The target is an archaeal Nudix hydrolase domain-containing protein.

Target sequence: MAKEMDKIVASGLVIVKDGKLLVSNDGKDNFFKIPGGKVKFGESLENCAIRELKEEAGFKGKIISKLPTLKLSKKPQTSEKMNIFLYHFMGEIENFKNNFNSFEHFGHKICWVKIDSLNKEDVAPNINFLREKGELK

Starting minibinder sequence: GPLDFSDPEDFQELYRLIREIDPDLTEEDQRVFLDSDRYKKWKKKNPNASYIEVIEQYQNHVLSGFFTGPN

Modelled complex:
Amino acid sequence: MAKEMDKIVASGLVIVKDGKLLVSNDGKDNFFKIPGGKVKFGESLENCAIRELKEEAGFKGKIISKLPTLKLSKKPQTSEKMNIFLYHFMGEIENFKNNFNSFEHFGHKICWVKIDSLNKEDVAPNINFLREKGELK
Amino acid sequence: GPLDFSDPEDFQELYRLIREIDPDLTEEDQRVFLDSDRYKKWKKKNPNASYIEVIEQYQNHVLSGFFTGPN
Repeated sequence: MAKEMDKIVASGLVIVKDGKLLVSNDGKDNFFKIPGGKVKFGESLENCAIRELKEEAGFKGKIISKLPTLKLSKKPQTSEKMNIFLYHFMGEIENFKNNFNSFEHFGHKICWVKIDSLNKEDVAPNINFLREKGELK
Repeated sequence: GPLDFSDPEDFQELYRLIREIDPDLTEEDQRVFLDSDRYKKWKKKNPNASYIEVIEQYQNHVLSGFFTGPN
């Protein structure tokens, strides 16, 4: 019981096209995020990222490659605290045919943003982590 | 009866429980979580939620800073 609460495993999909990043916003924060969420029991990391894209944006995605994982731990001297593992995959939208700037899907604003125009405060910390590693190309 | 985090005893017990998995949590962090629209909407639909279910919502609250996630 407490053991299942000791870590959070989440997975998300990074989609880059023509120098722009696919991002979403649920209206509750002043910054953009990528589609993603908590991995369900029995679900692979890849299937989680694909499922979250479909649920949040309505797109069918596919995995291209694995990107760096962000591990957050708050007890450096022990491993007995909540560990957060944020998995990332480069992906693309299957059969993508329409250009769009933005739209809304079940309360989520979905849009393309120019990577070169993003400030650090415009996006979630895991996006900045990936950008600092040169992974948003 | 149902958990009521305006009750100091319920608030302090939740605080103790979450700190077992997130020792950096402050009482103000917990208030921010409990005052969030996502939690309040969920709690209204889940009035008899256990401490464990509330802690799961805290984990979702933490993830919302990184991924859009399910509503």

All structures and binding effects described here are computational predictions, with no experimental measurement behind them.

The variant Q59R+T68G+P70M outperforms the starting binder in silico. In helix 4, R59 gives up the glutamine's hydrogen bond to target K38 but lies along target M5, I8 and M82 and bonds to the backbone of D6 and M82. In the C-terminal loop, G68 loses the threonine's contacts with target S24, E56 and H108 while keeping its backbone bond to I34. M70 rests against target G37 and K38, whereas the proline only grazed E52. The longer side chains plausibly cover more surface, although no single mutation can be credited. This variant becomes the reference.

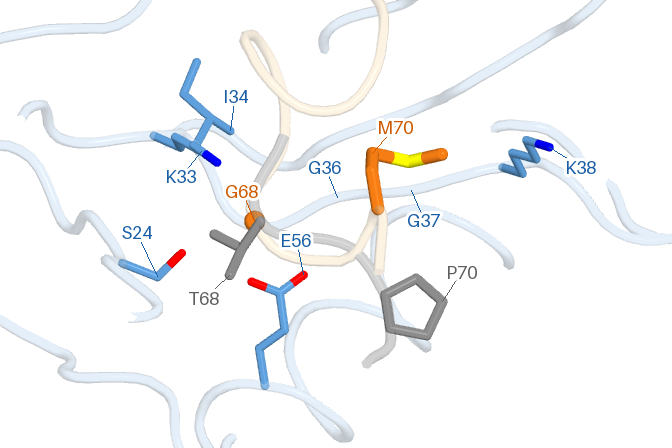
T68G and P70M near target S24, I34, G37 and K38, with old side chains gray, new ones orange and target residues blue. These views use one predicted model apiece and draw its polar contacts as dashes; the text counts only contacts that most of the models share.

D22N+P23S scores far below the reference, and the complex is no longer placed with confidence. These loop residues contacted target M82 and E80, respectively. Losing a negative charge near a lysine-rich target segment, or the rigidity of proline, could be responsible.

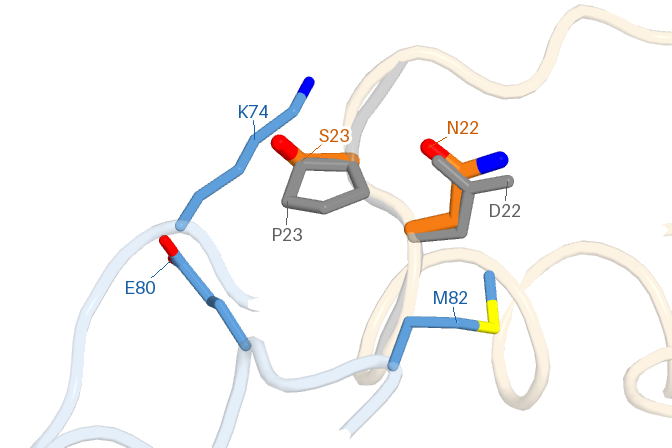
D22N and P23S laid onto the reference pose, beside target K74, E80 and M82.

For I21T+D24T+N60R, predicted affinity is much lower, with no reliable binding mode. I21 in helix 1 lay against target M5, K81 and M82, D24 in the following loop formed a salt bridge with target K74, and N60 in helix 4 hydrogen-bonded to target K38. Threonine offers less nonpolar surface than isoleucine and lacks aspartate's charge, while arginine may repel K38. Any of these could contribute.

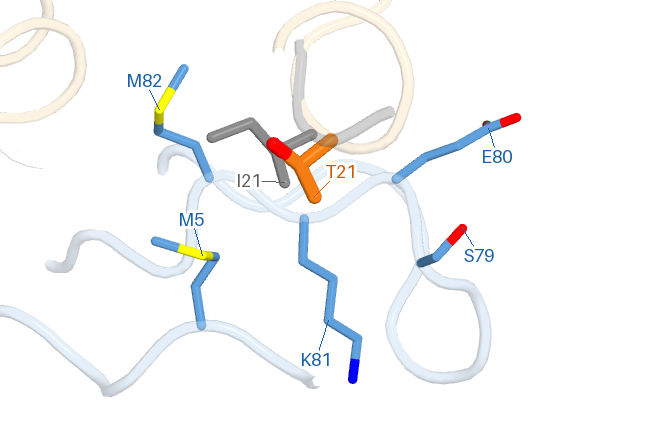
I21T laid onto the reference pose, with target M5, K81 and M82.

G65S is disfavored by the calculation and leaves the pose uncertain. The helix 4 glycine only brushed target F31, K33, A124 and P125. There may be little room for a side chain in this arrangement, but such light contacts do not settle the cause.

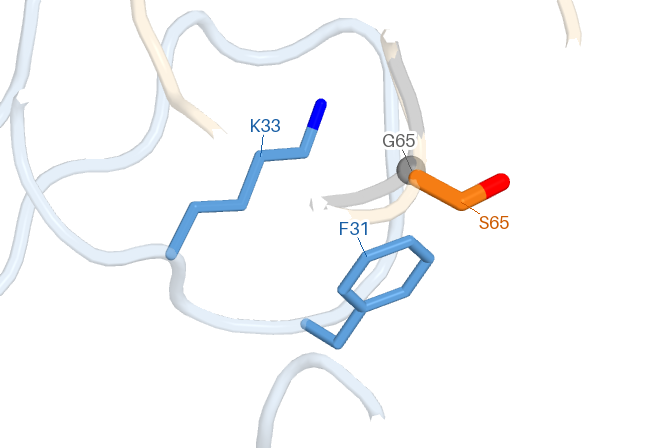
G65S next to target F31 and K33.

E20Y+L63W underperforms by a wide margin in silico, yielding no dependable complex. E20 in helix 1 touched target M1, and L63 in helix 4 leaned on target K38. Both replacements are bulky aromatics, and tryptophan may crowd the target strand surface beneath the helix, though its effect is not isolated.

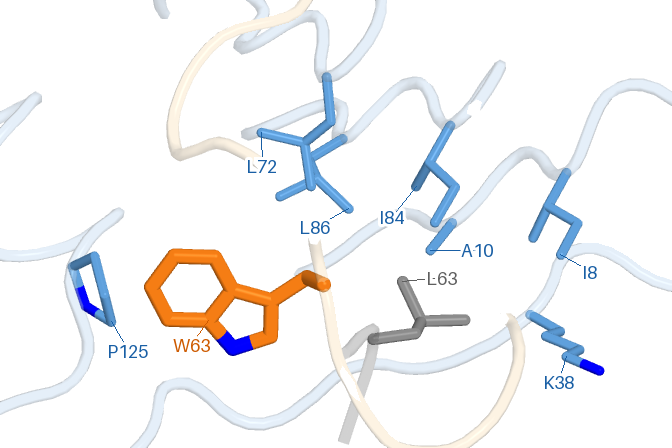
L63W laid onto the reference pose, among target I8, A10, K38 and I84.

The calculation strongly disfavors R59P+L63V+F66S and finds no convincing placement for it. The mutations remove the arginine that bonded to the target backbone, shorten the side chain meeting target K38, and take away the ring that lay against target L72, L86, P125 and N126. Proline is also likely to disrupt helix 4, so folding may suffer along with the interface.

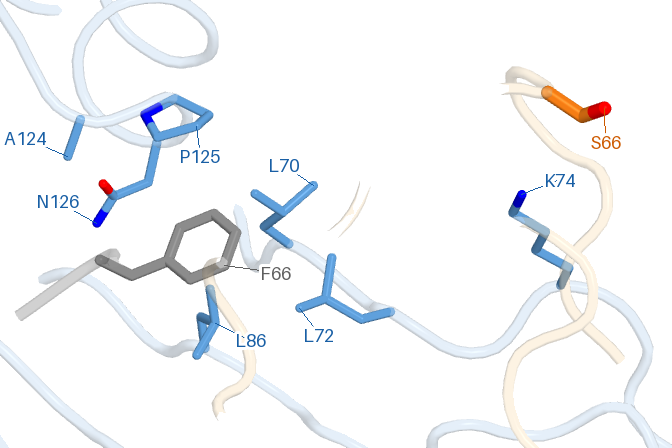
F66S laid onto the reference pose, facing target L72, L86, P125 and N126.

With E20Q+R59Q, predicted affinity is lower. Q20 has no persistent partner, whereas the glutamate touched target M1. Q59 bonds to the backbone of target M5 and still meets I8, but loses the arginine's reach to D6 and M82. Binder D24 also loses its salt bridge to target K74. The pattern suggests that arginine's length is useful, although position 20 changes too.

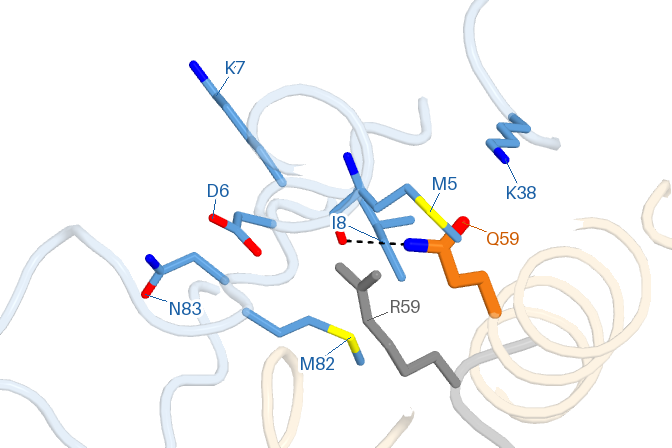
R59Q with target M5, D6, I8 and M82.

L17Y+D22S+Y58D falls far below the reference in the calculation, and its docking is unresolved. L17 in helix 1 was only just in reach of target M1, while D22 and the helix 4 residue Y58 both contacted target M82. Aspartate is a poor substitute for an aromatic ring beside methionine, and the mutations may also disturb packing between the binder's own helices.

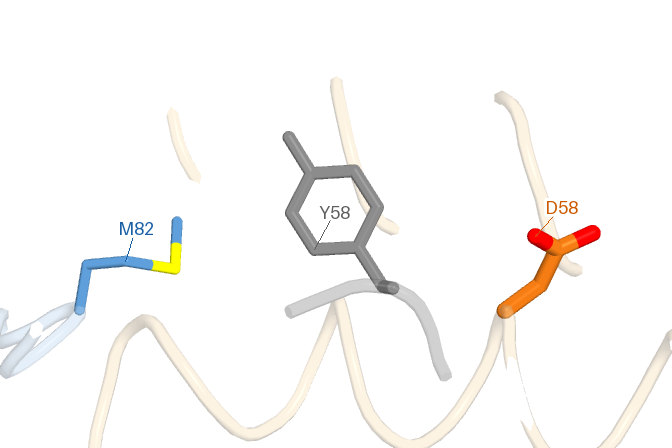
Y58D laid onto the reference pose, beside target M82.

R59L+V62F+F66I is heavily disfavored by the calculation, with no trustworthy pose. In helix 4, R59 and V62 both met target M82, and F66 covered the patch around target L72, L86 and P125. Leucine cannot supply arginine's side-chain hydrogen bonds, and the other mutations redistribute bulk along the helix. Nonpolar character alone appears insufficient on this face.

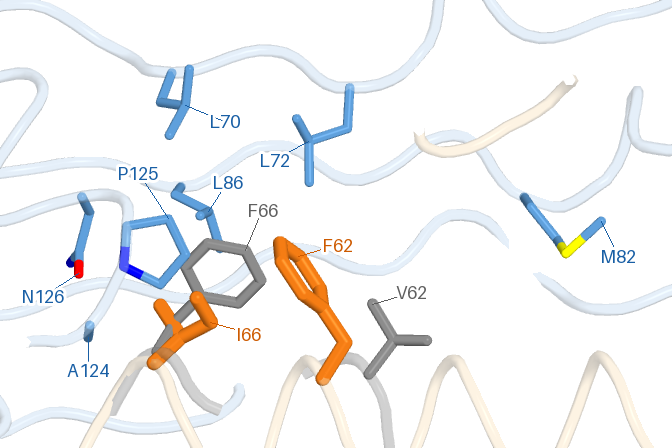
V62F and F66I near target L72, M82, L86 and P125.

D24Q+R59L scores below the reference. Q24 trades the salt bridge with target K74 for simple contact with K74 and K75, although binder D22 takes over the charge pairing. L59 retains only target I8, losing M5 and the hydrogen bonds to the D6 and M82 backbone. As with glutamine, a shorter residue at 59 accompanies a poorer prediction, again alongside another mutation.

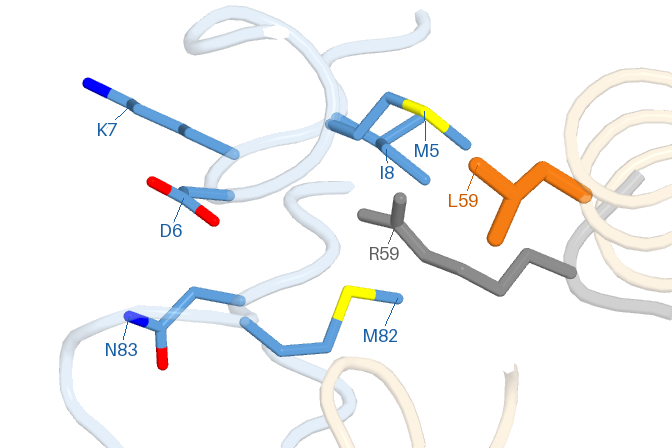
R59L with target M5, D6, I8 and M82.

I21V leaves predicted affinity essentially unchanged. Valine keeps the contact with target M5 but no longer reaches K81 or M82, while binder L63 picks up target A10. The extra methyl group of isoleucine seems to matter little in this pose. The reference keeps I21.

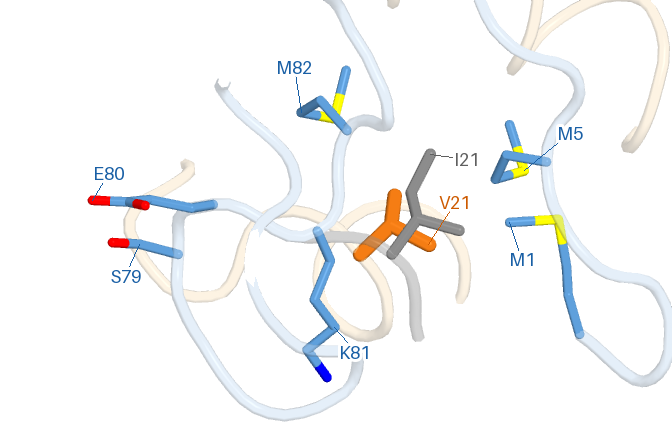
I21V beside target M5, K81 and M82.

G65S+F66A is favored by the calculation. S65 now rests on target F31. A66 gives up the ring's contacts with target L72 and P125, still touches L86, keeps the backbone bond to N126 and adds one to I34. The binder shifts, so that I21 pairs with the backbone of target S73 and D22 meets target L72, while the salt bridge from binder D24 to target K74 is lost. Because G65S alone was disfavored, removing the ring probably lets helix 4 settle in a way that accommodates serine. F66A is not tested alone. Both mutations enter the reference.

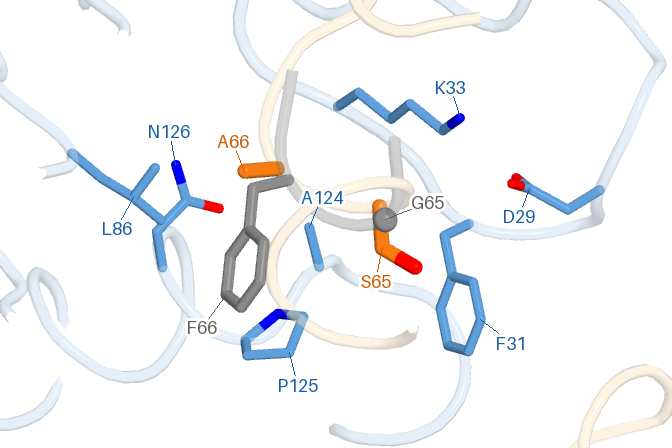
G65S and F66A with target F31, K33, L86, P125 and N126.

E20Q on its own scores above this reference. The glutamate was at the fringe of target S73 and Q77, whereas glutamine lies against P76 and hydrogen-bonds to the Q77 backbone. Binder I52 also gains target P76, though some contacts lapse, including binder A66 with target L86. A neutral amide can donate a hydrogen bond and is easier to bury beside proline than a carboxylate. Q20 had no partner when combined with R59Q in the earlier pose, so its benefit probably depends on the shift. It is carried forward.

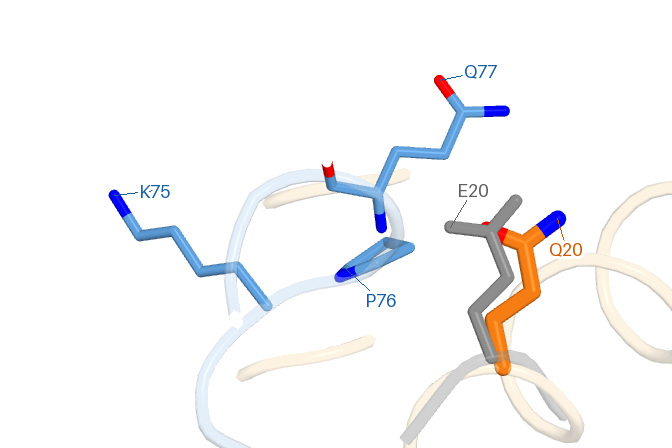
E20Q beside target K75, P76 and Q77.

Predicted affinity drops sharply for G68S+G69Q, and no clear binding mode remains. The glycines used their backbone to bond to target I34, G36 and E56. Threonine at 68 was compatible with the starting pose, so crowding or lost flexibility at 69 is the likelier cause, though the mutations are not separated.

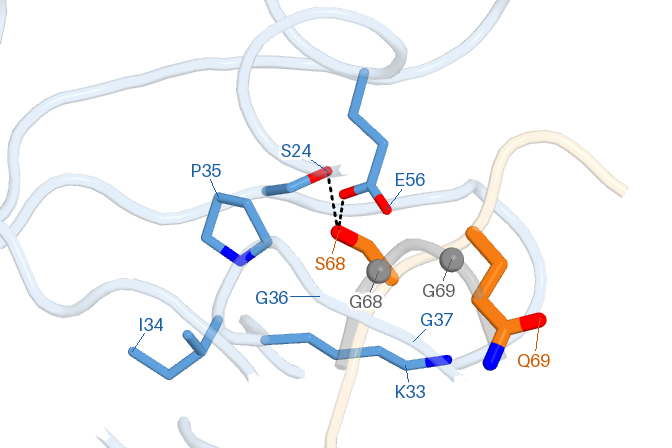
G68S and G69Q along target I34, G36 and E56.

F67H underperforms severely in silico and cannot be docked with confidence. The phenylalanine, at the start of the C-terminal loop, filled a pocket lined by target A10, S11, G12, I34, G36, G37, L86 and H88. Histidine is smaller and more polar, and probably finds too few hydrogen-bond partners there to offset its burial. This single mutation marks F67 as a likely anchor.

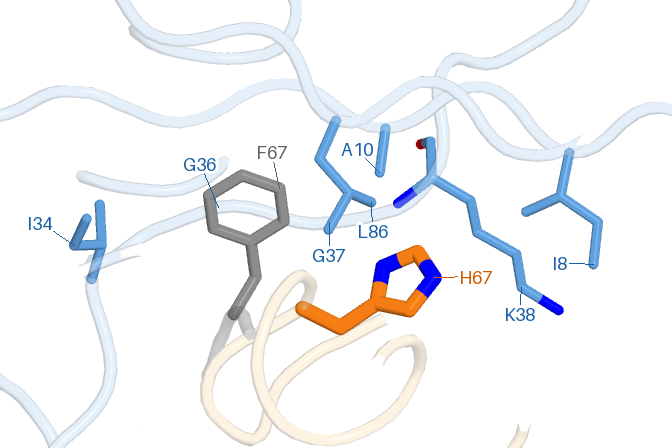
F67H laid onto the reference pose, among target A10, I34, G36, G37 and L86.

I21V+V32A+H61F scores far below the reference. V21 keeps its backbone bond to target S73 and its contacts with K75 and P76, but packs less against S73. In helix 2, A32 loses the valine's contacts with target F31 and E121, and binder S36 also leaves target F31. In helix 4, F61 meets target F31 and P125 just as histidine did. Weaker coverage of F31 is a plausible cause, but the contacts do not fully explain so large a loss.

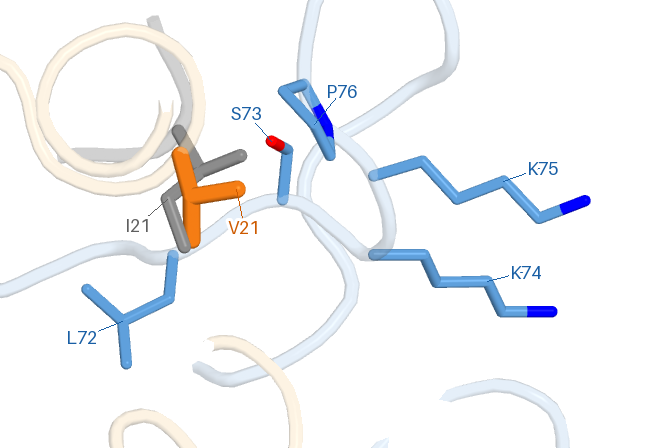
I21V along target S73, K75 and P76.

For M70I+N71D, the computed affinity is much lower. Methionine spanned target A10, G37 and K38, whereas the shorter, branched isoleucine reaches only G37. N71 was on the edge of target D26 and K28, and D71 makes no lasting contact, perhaps because D26 repels it. The binder also moves, separating Q20 from target P76 and I21 from target S73.

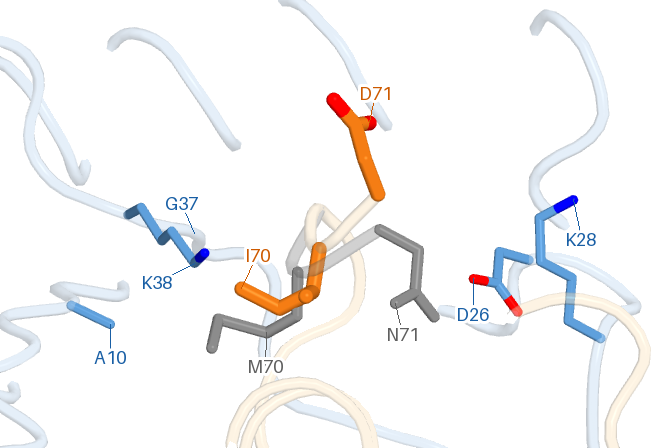
M70I and N71D near target A10, D26, K28, G37 and K38.

The best design overall carries E20Q+Q59R+G65S+F66A+T68G+P70M. It scores far above the starting binder in the calculation, and its interface is predicted with confidence.

Final sequence: GPLDFSDPEDFQELYRLIRQIDPDLTEEDQRVFLDSDRYKKWKKKNPNASYIEVIEQYRNHVLSSAFGGMN

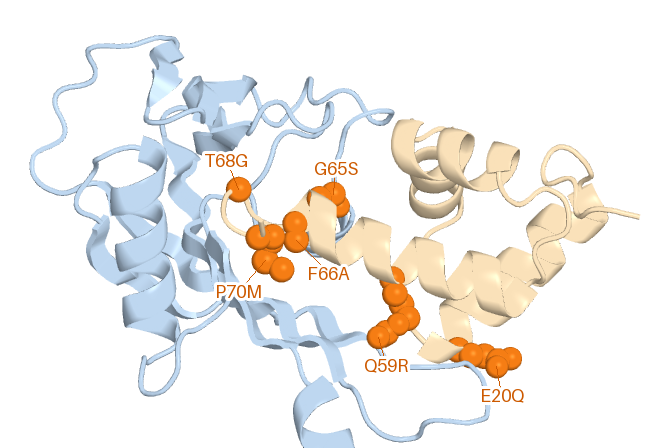
The final complex, with the target pale blue, the binder pale orange and side chains that differ from the start as orange spheres.

The predictions favor a binder that places a nonpolar aromatic ring, F67, in the pocket around target A10, I34 and L86. Its neighbors A66, G68 and G69 are small and bond through their backbone to target I34, G36, E56 and N126, with S65 favored only together with A66. A long, flexible M70 covers target A10, G37 and K38. Helix 4 is best served by arginine at 59, which in the final pose bonds to target S73 and N83, and by aliphatic residues at 62 and 63 facing target L72, P125, I8 and I84. At the periphery, a neutral amide at 20 and an aliphatic residue at 21 engage the target's S73–Q77 loop, while V32 and H61 cover target F31.

The clearest change to avoid is a polar ring at 67. On the weaker evidence of combined mutations, the predictions also argue against a side chain at 69, large aromatics at 62 or 63, shorter residues at 32, 59 or 70, and proline within helix 4.